# Antibody Fv variants against a RelE/ParE family toxin

The site on this type II toxin-antitoxin system RelE/ParE family toxin poses a mixed chemical problem. Its strands put hydrophobic side chains beside charged ones, and an adjoining loop exposes polar backbone groups. A binder has to cover the nonpolar surface while replacing the hydrogen bonds that the polar groups otherwise make with water.

Target sequence: MTYKLVVSDEVKKQLKKMDKHVGLMLAKDIKKRLDGLNNPRQFGKALTGQYKGLWRYRVGNYRVICDIVDNEMIILALEVGHRKEIYKR

Starting Fv: VH: QVQLVQSGAEVKKPGASVKVSCKASGYRVTIHAIHWVRQAPGQGLEWVGWIQFFRGRTFYAQKFRGRVTMTRDTSISTAYMELSRLRSDDTAVYYCARFPSEGFSDEIALAPWGRGTLVTVSS VL: QAVLTQPPSVSGAPGQRVTISCTGSSSNIGAGSSVHWYQQLPGTAPKLLIYENNNRASGVPDRFSGSKSGTSASLAITGLQAEDEADYYCQSDDPSLNVDVFGGGTQLTVL

Modelled complex:
């Protein structure tokens, strides 16, 4: 049994705000990475704090925040963002 | 700019219930969890639980299970915390807040707290 | 009771350095959980000071710094100023119990 990727309206908006080529490639990469997973939690990180109950995935230099909805077998992409170097020293 | 605006102070008798509201405002999609924290007079911060605003999932600290119910109304971007069977030691300021999380950008460096709602339980 | 242990009070003279400890356990800080710090001025809501161990929130002067090692964390304030007089709380989470935890708070007095 596999999970289907569903992209929220907010993620669609974010992708459209990007450079056209970058947005199209990121959309393809997100689908390739997340659509059809058997065990979506294996490839993601459970988030804390204000993102409690949600999961994060890496897609190249981007991160995608998702909700895993088991009873519908979907991975709902809620937000996408570029990996910031906020953690470097 | 994201803000959390809470309902006004309440005075209750022991055994009653109280429902505190927390309205999120700003230009952001409200997918975040709202945490509830209380502070009794002269005391420290005590975590009550969280509600995932978008999907309505909840988790409560063990001390409050059976007495607390958290809900939200997505149409008005408002979260609620209801505490039942009140007793005098429930007198506290009740805060709603967003907590920091590892994430994307400077957005997670913002962890707004409401101003607090004083709930006084007295006979 | 607070799960994270902080000293109830610390004091320092203007210009001095003070530290506030936050001692947790293997189930929270020792499990790799991040530590956040809040400043609470009298009569106000807590305000985020340090997030994810050592990152300053927007507008926080660089004389505030945080660190984490083992099962403990520390907030350091250098060049102590009168306006730093406040209560300070550390915060973390316990992923095994799926709860968030606070320290008991530290009252900082500027002499």
């Amino acid at each position: 049994m596999t999970y289907k990727l569903v992209v929220s309206d907010e993620v669609k908006k974010q992708l459209k705000k990007m450079d056209k080529h970058v947005g199209l490639m990121l959309a393809k990469d997100i689908k390739k990475r997340l659509d059809g997973l058997n065990n979506p939690r294996q490839f993601g990180k459970a988030l804390t704090g204000q993102y409690k109950g949600l999961w994060r995935y890496r897609v190249g230099n981007y991160r995608v925040i998702c909700d895993i909805v088991d009873n519908e077998m979907i991975i709902l992409a809620l937000e996408v963002g570029h990996r910031k170097e906020i953690y470097k020293r | 700019q994201v803000q959390l605006v809470q309902s006004g102070a309440e005075v209750k008798k022991p055994g009653a219930s109280v429902k505190v509201s927390c309205k999120a405002s700003g230009y952001r999609v409200t997918i975040h969890a709202i945490h509830w924290v209380r502070q009794a007079p002269g005391q420290g911060l005590e975590w009550v639980g969280w509600i995932q605003f978008f999907r309505g999932r909840t988790f409560y600290a063990q001390k409050f299970r059976g007495r607390v119910t958290m809900t939200r109304d997505t149409s008005i971007s408002t979260a609620y915390m209801e505490l039942s069977r009140l007793r005098s030691d429930d007198t506290a300021v009740y805060y709603c807040a967003r907590f920091p999380s590892e994430g994307f950008s400077d957005e997670i460096a913002l962890a707004p707290w409401g101003r607090g709602t004083l709930v006084t339980v007295s006979s | 009771q607070a799960v994270l242990t902080q000293p109830p009070s610390v004091s320092g003279a203007p210009g001095q350095r003070v530290t506030i400890s936050c001692t947790g356990s293997s189930s929270n800080i020792g499990a790799g959980s991040s530590v956040h710090w809040y400043q609470q001025l009298p009569g106000t809501a807590p305000k985020l000071l340090i997030y994810e161990n050592n990152n300053r929130a927007s507008g926080v002067p660089d004389r505030f710094s945080g660190s984490k090692s083992g099962t403990s964390a520390s907030l350091a304030i250098t060049g102590l100023q009168a306006e730093d007089e406040a209560d300070y709380y550390c915060q973390s989470d316990d992923p095994s119990l799926n709860v968030d935890v606070f320290g008991g708070g530290t009252q900082l007095t500027v002499l």

All structures and binding effects here come from computation rather than measurement. HC and LC denote the binder's heavy and light chains, numbered sequentially and not by an antibody scheme. Each variant is built from and compared with the parent sequence, the best design up to that point.

## CDR-H3 and the light-chain framework

HC Pro100Leu replaces a CDR-H3 proline that only grazes target Gly49 and Gln50. Predicted affinity falls, and the proline stays. The variant has no reliably modelled pose, so its contacts cannot be read. Proline restricts the backbone and may hold its neighbours in position against the target loop.

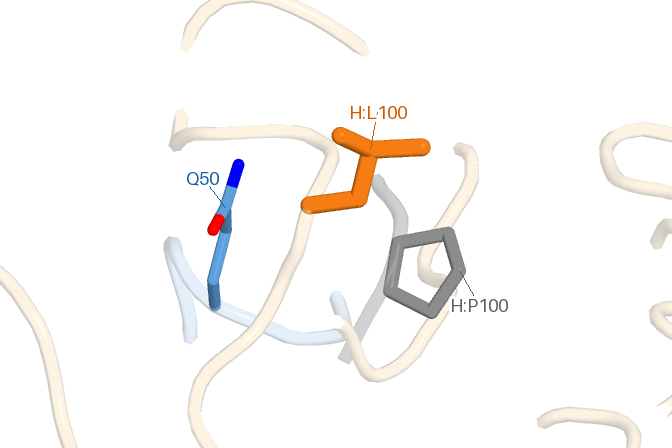
HC Pro100Leu is overlaid on the earlier design's pose near target Gln50, with the old side chain in gray, the new one in orange and target residues in blue. Each close-up shows one of several predicted models, with close polar atoms joined by dashes; the text follows the consensus of the predictions, so the two can differ.

LC Tyr51Ile changes a framework residue that has no consistent contact with the target. The variant scores above the parent sequence and takes its place. The isoleucine makes no steady contact either, but HC Leu110 gains a backbone hydrogen bond to target Gln50. The effect is probably indirect, perhaps through the way CDR-H3 settles against the light chain.

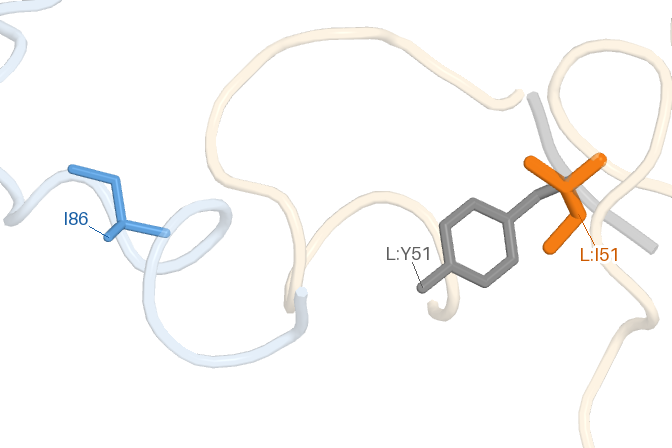
LC Tyr51Ile is shown with target Ile86.

HC Asp106Trp puts a bulky aromatic ring in place of a CDR-H3 carboxylate with no stable target partner. The result is a large predicted loss, and the edit is dropped. No dependable pose emerges to explain it, although a small acidic residue plausibly suits this basic part of the target better.

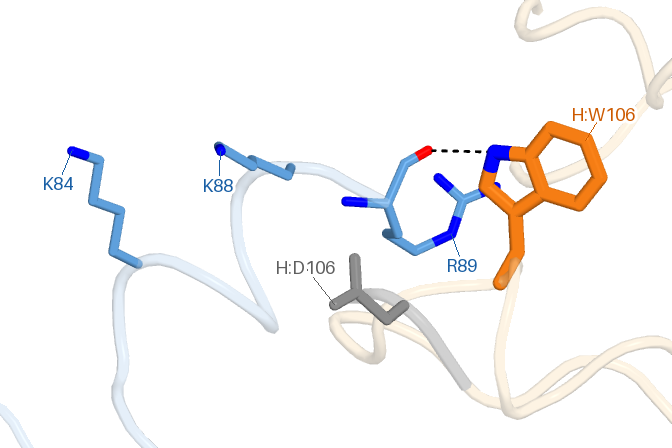
HC Asp106Trp appears with target Lys84, Lys88 and Arg89.

## CDR-H1 and CDR-H3 across the target's strands

HC Ile31Tyr and HC Asp106Glu come together. Ile31, in CDR-H1, rests against target Tyr51, Leu78 and Glu79, while HC Asp106 has no lasting contact. Predicted affinity decreases sharply, and neither edit is kept. The complex cannot be modelled with confidence. Tyrosine may crowd the hydrophobic patch, or the longer glutamate may disturb CDR-H3 despite keeping the charge; the two effects cannot be separated.

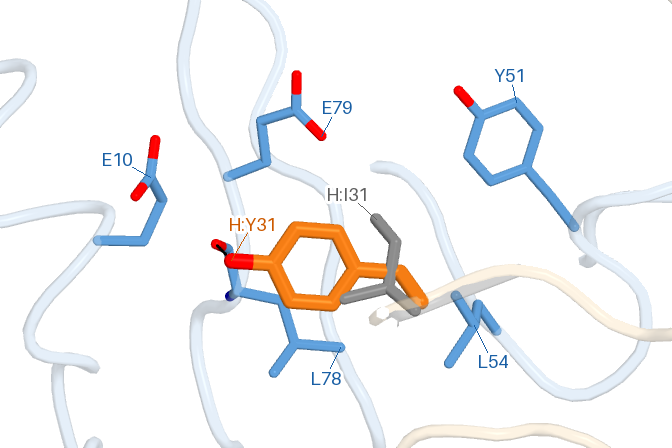
HC Ile31Tyr is drawn with target Glu10, Tyr51, Leu54, Leu78 and Glu79.

HC His35Ala is paired with HC Phe104Met. The CDR-H1 histidine hydrogen-bonds to the backbone of target Gly49, and the CDR-H3 phenylalanine lies across target Arg63, Ile65, Glu79, Val80 and Gly81. This variant scores far below the parent sequence and is set aside. Its placement on the target is uncertain. Alanine cannot supply the histidine's hydrogen bond and methionine lacks the flat ring, so either edit could contribute.

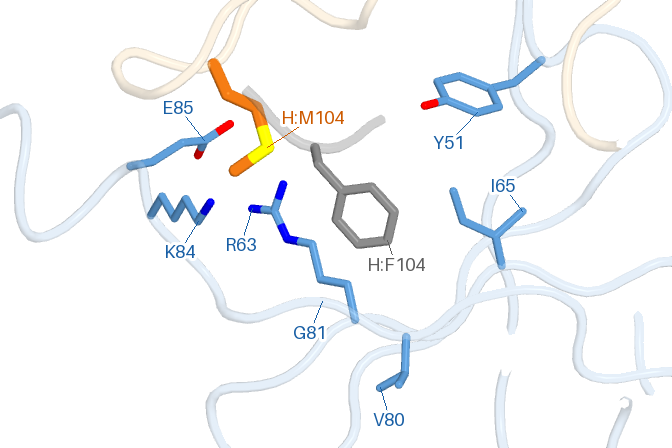
HC Phe104Met is overlaid on the earlier design's pose among target residues including Arg63, Ile65, Val80 and Gly81.

## CDR-H3 beside the target's loops

HC Ser105Gln lengthens a residue that brushes target Lys84 and Glu85. Predicted affinity is essentially unchanged, so the serine remains. The glutamine finds no regular partner, which suggests that extra reach offers little here.

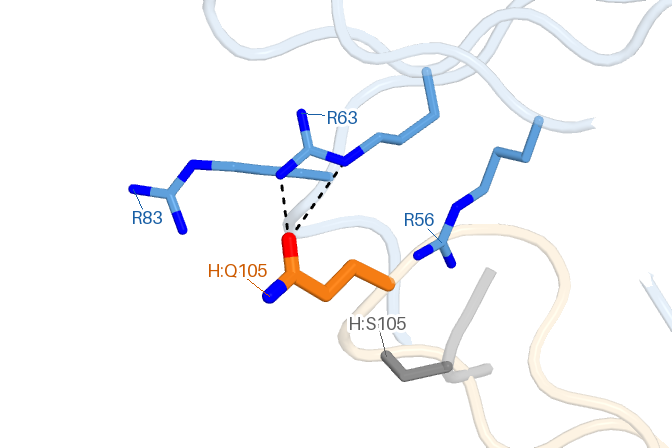
HC Ser105Gln is shown with target Arg56, Arg63 and Arg83, with the earlier binder overlaid on the new pose.

HC Ser101Val and HC Ser105Asn alter two serines. The first hydrogen-bonds to the backbone of target Thr48 and sits against target Gly49 and Tyr51; the second lightly touches target Lys84 and Glu85. The pair brings a predicted loss and is not carried forward.

The valine contacts target Gln50, Tyr51 and Tyr87, and the asparagine has no steady partner. HC Glu102 gains packing and a backbone hydrogen bond with target Thr48 but loses its salt bridge to target Lys45. Also lost are the contact of HC His32 with target Gln50 and the backbone hydrogen bond from HC Gly103 to target Arg56. Removing the HC Ser101 hydroxyl may shift the loop, though that edit is not tested alone.

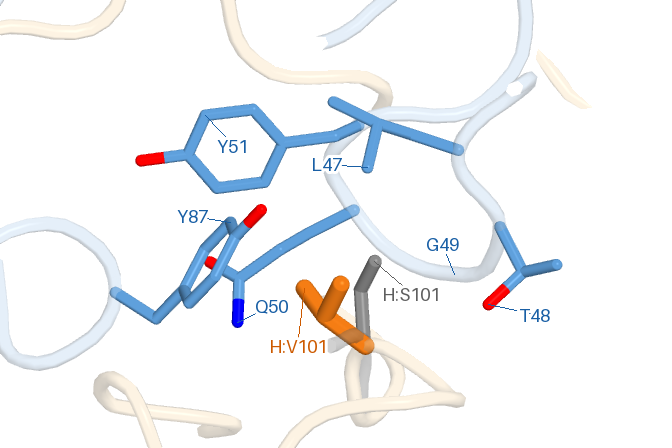
HC Ser101Val appears with target Leu47, Thr48, Gly49, Gln50, Tyr51 and Tyr87.

HC Phe99Met changes a residue that covers target Gly49 and shares a backbone-to-backbone hydrogen bond with target Gln50. Predicted affinity decreases, and the phenylalanine is retained. Methionine keeps both interactions, so the contacts do not explain the result. A rigid ring may fit over the glycine better than a flexible chain does.

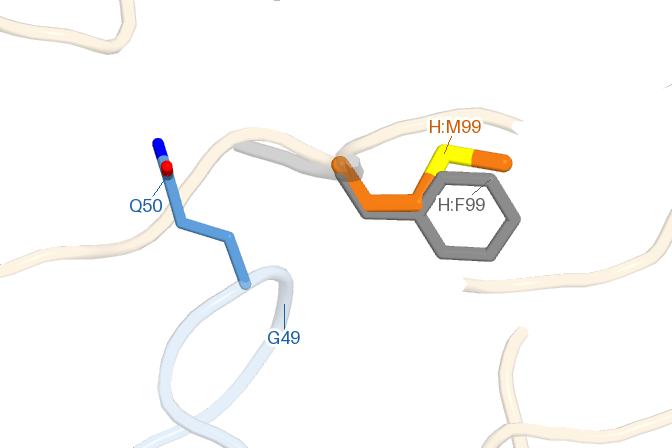
HC Phe99Met is drawn beside target Gly49 and Gln50.

HC Arg28Lys accompanies HC Phe104Lys. The CDR-H1 arginine forms a salt bridge with target Glu10, and the phenylalanine spans the target patch around Ile65 and Val80. The variant scores about level with the parent sequence, which stays as it is.

HC Lys28 preserves the salt bridge, whereas HC Lys104 makes no persistent contact. Backbone hydrogen bonds from HC Gly103 to target Arg56 and from HC Leu110 to target Gln50 disappear. The contacts leave the even outcome unexplained, but it cautions against treating the phenylalanine as indispensable.

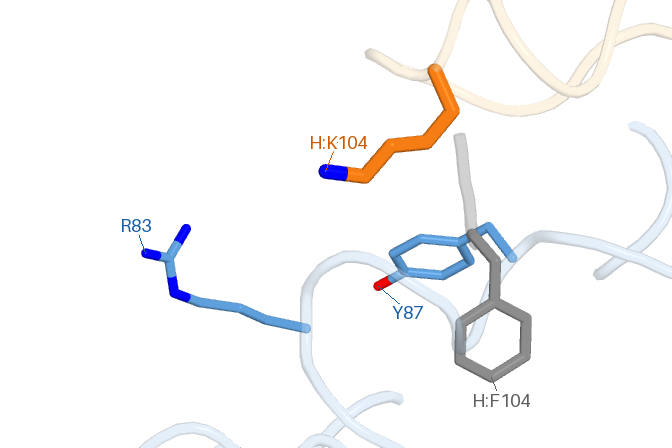
HC Phe104Lys is shown with target Arg83 and Tyr87, with the earlier binder overlaid on the new pose.

## Around target Gln50

HC Ala33Gln and HC Arg98Gln both change neighbours of target Gln50. The CDR-H1 alanine pairs with it backbone to backbone, while the arginine, at the base of CDR-H3, lies against it and hydrogen-bonds to it. Predicted affinity falls, and both edits are discarded.

Those interactions all survive. HC Gln33 also packs against target Gln50, Tyr51 and Lys52 and hydrogen-bonds to the backbone of the latter two, while HC Arg28 comes close to the like-charged target Lys13. That repulsion, or the cost of burying a polar amide, may outweigh the added contacts.

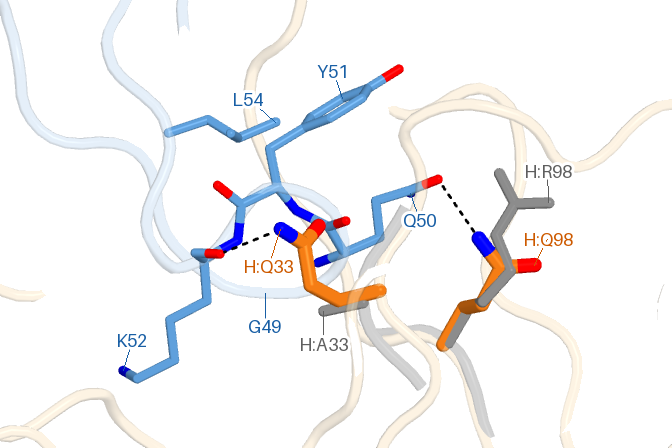
HC Ala33Gln and HC Arg98Gln appear with target Gly49, Gln50, Tyr51, Lys52 and Leu54.

HC Arg98Thr places a short, branched residue where arginine packs against and hydrogen-bonds to target Gln50. It scores below the parent sequence and is not kept. Threonine hardly reaches the glutamine. HC His32 gains contact with target Leu54, but HC Ile31 loses its packing against target Tyr51, Leu78 and Glu79. The short side chain may leave too little support here, letting CDR-H1 shift.

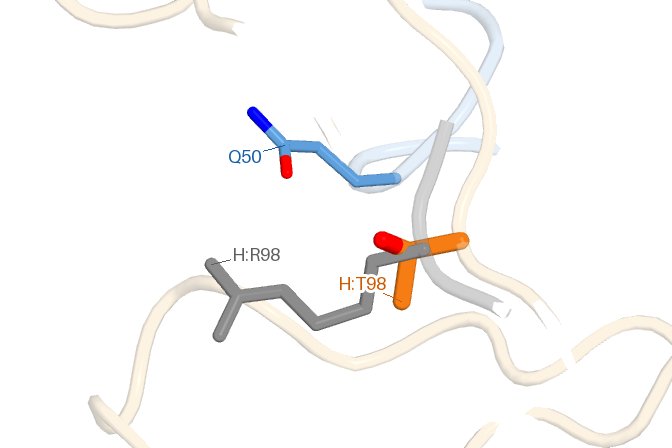
HC Arg98Thr is drawn with target Gln50.

HC Arg98Leu is combined with HC Leu110Glu, also in CDR-H3. Both original residues hydrogen-bond to target Gln50, the leucine through its backbone, and the arginine packs against it too. Predicted affinity rises, and both edits enter the parent sequence.

HC Leu98 keeps the packing without the hydrogen bond, HC Glu110 keeps the backbone bond, and HC Phe104 gains a backbone hydrogen bond to target Arg63. A hydrogen bond from HC position 98 thus appears unnecessary in this setting. The pair may seat the base of CDR-H3 better, but neither edit can be credited alone.

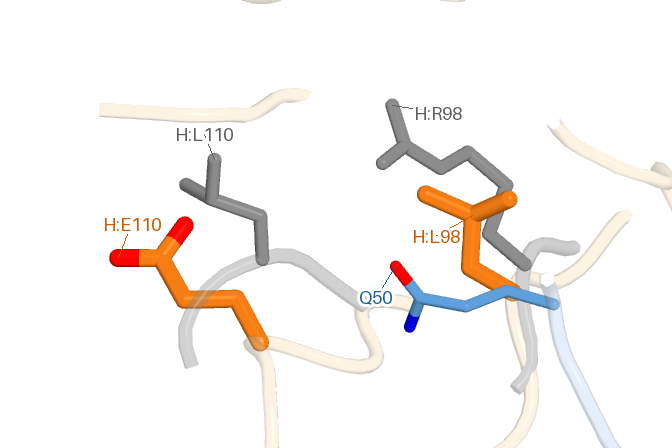
HC Arg98Leu and HC Leu110Glu are shown with target Gln50.

HC His32Lys replaces a CDR-H1 ring that leans on target Gln50 and Tyr51. The edit gives a predicted gain and is carried forward. Lysine maintains both packing contacts and adds hydrogen bonds to the same residues. Its methylene chain probably stands in for the ring's surface while its amino group reaches acceptors that histidine misses.

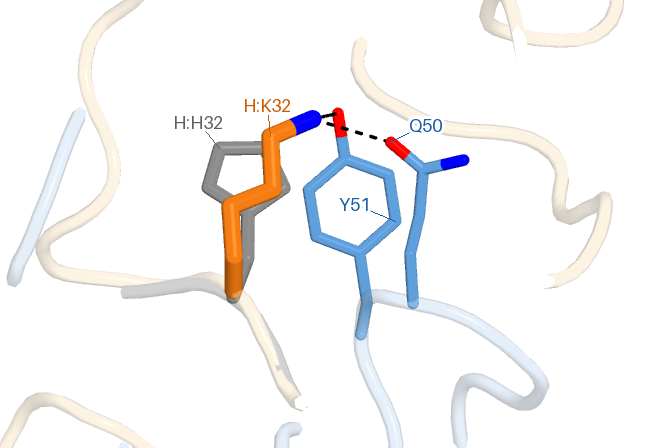
HC His32Lys appears beside target Gln50 and Tyr51.

## CDR-H2 and the edge of CDR-H1

HC Arg55Asn shortens a CDR-H2 residue that forms a salt bridge with target Asp67 and touches target Val69. Predicted affinity increases, and the variant becomes the parent sequence. Asparagine hydrogen-bonds to target Asp67. HC Ala33 gains packing against target Gln50 and Lys52, as does HC Trp50 against target Gly53, while HC Ile31 loses contact with target Leu54. Because HC Arg57 also pairs with the aspartate, a second arginine may be redundant, and a compact neutral residue may let the loops sit closer.

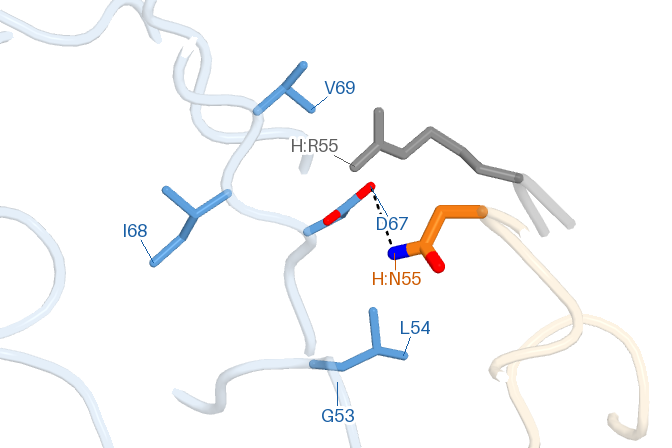
HC Arg55Asn is drawn with target Gly53, Leu54, Asp67, Ile68 and Val69.

HC Gly26Leu adds a side chain at a CDR-H1 position without any sustained target contact. Predicted affinity holds about steady, and the glycine stays. Leucine does not engage the target either, probably because it sits too far away.

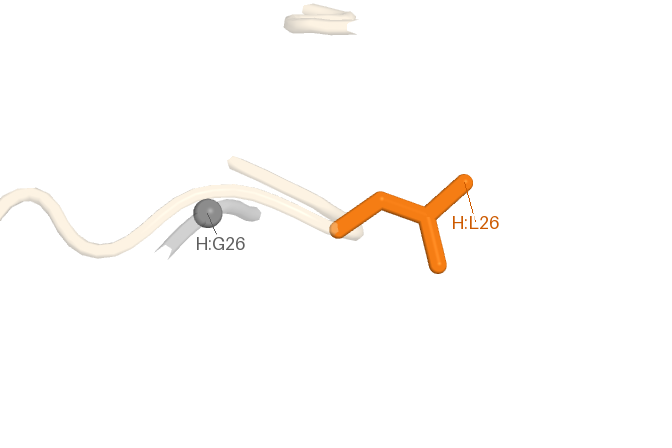
HC Gly26Leu is shown with the earlier binder overlaid on the new pose and no target residue near enough to draw.

## The whole interface

The best design carries LC Tyr51Ile together with HC His32Lys, Arg55Asn, Arg98Leu and Leu110Glu. Its predicted affinity is far above that of the starting Fv, and its interface is modelled with confidence.

Final Fv: VH: QVQLVQSGAEVKKPGASVKVSCKASGYRVTIKAIHWVRQAPGQGLEWVGWIQFFNGRTFYAQKFRGRVTMTRDTSISTAYMELSRLRSDDTAVYYCALFPSEGFSDEIAEAPWGRGTLVTVSS VL: QAVLTQPPSVSGAPGQRVTISCTGSSSNIGAGSSVHWYQQLPGTAPKLLIIENNNRASGVPDRFSGSKSGTSASLAITGLQAEDEADYYCQSDDPSLNVDVFGGGTQLTVL

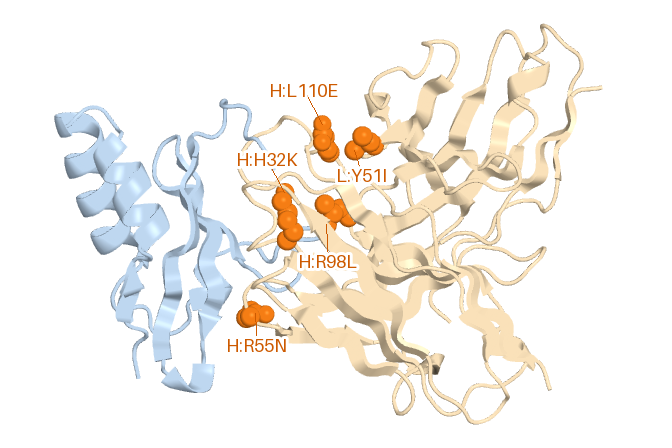
The final complex has the target in pale blue, the binder in pale orange and the side chains that differ from the start as orange spheres.

The predictions favor a binder centred on the target loop from Thr48 to Gly53, especially Gln50. HC Ala33, Phe99 and Glu110 hold that glutamine through backbone hydrogen bonds, while HC His35 and Ser101 supply polar side chains for the loop's backbone. The preferred surroundings are a long hydrogen-bond donor at HC 32, an aromatic ring at HC 99, proline at HC 100, HC Leu98 paired with Glu110, and isoleucine at LC 51.

On the strands, the favored design sets hydrophobic HC Ile31 and Phe54 against the patch around target Leu78, and meets target Asp67 with a small amide at HC 55 beside HC Arg57. Acidic HC Glu102 pairs with target Lys45 and Arg56, and in the final model HC Asp106 pairs with target Arg63. HC Phe104 covers a broad surface, although the need for its ring is unproven.

The predictions argue against tryptophan at HC 106, threonine at HC 98, methionine at HC 99 and leucine at HC 100. On the weaker evidence of paired edits, they also discourage enlarging HC Ile31 or Ala33 and removing the polar groups of HC His35 or Ser101.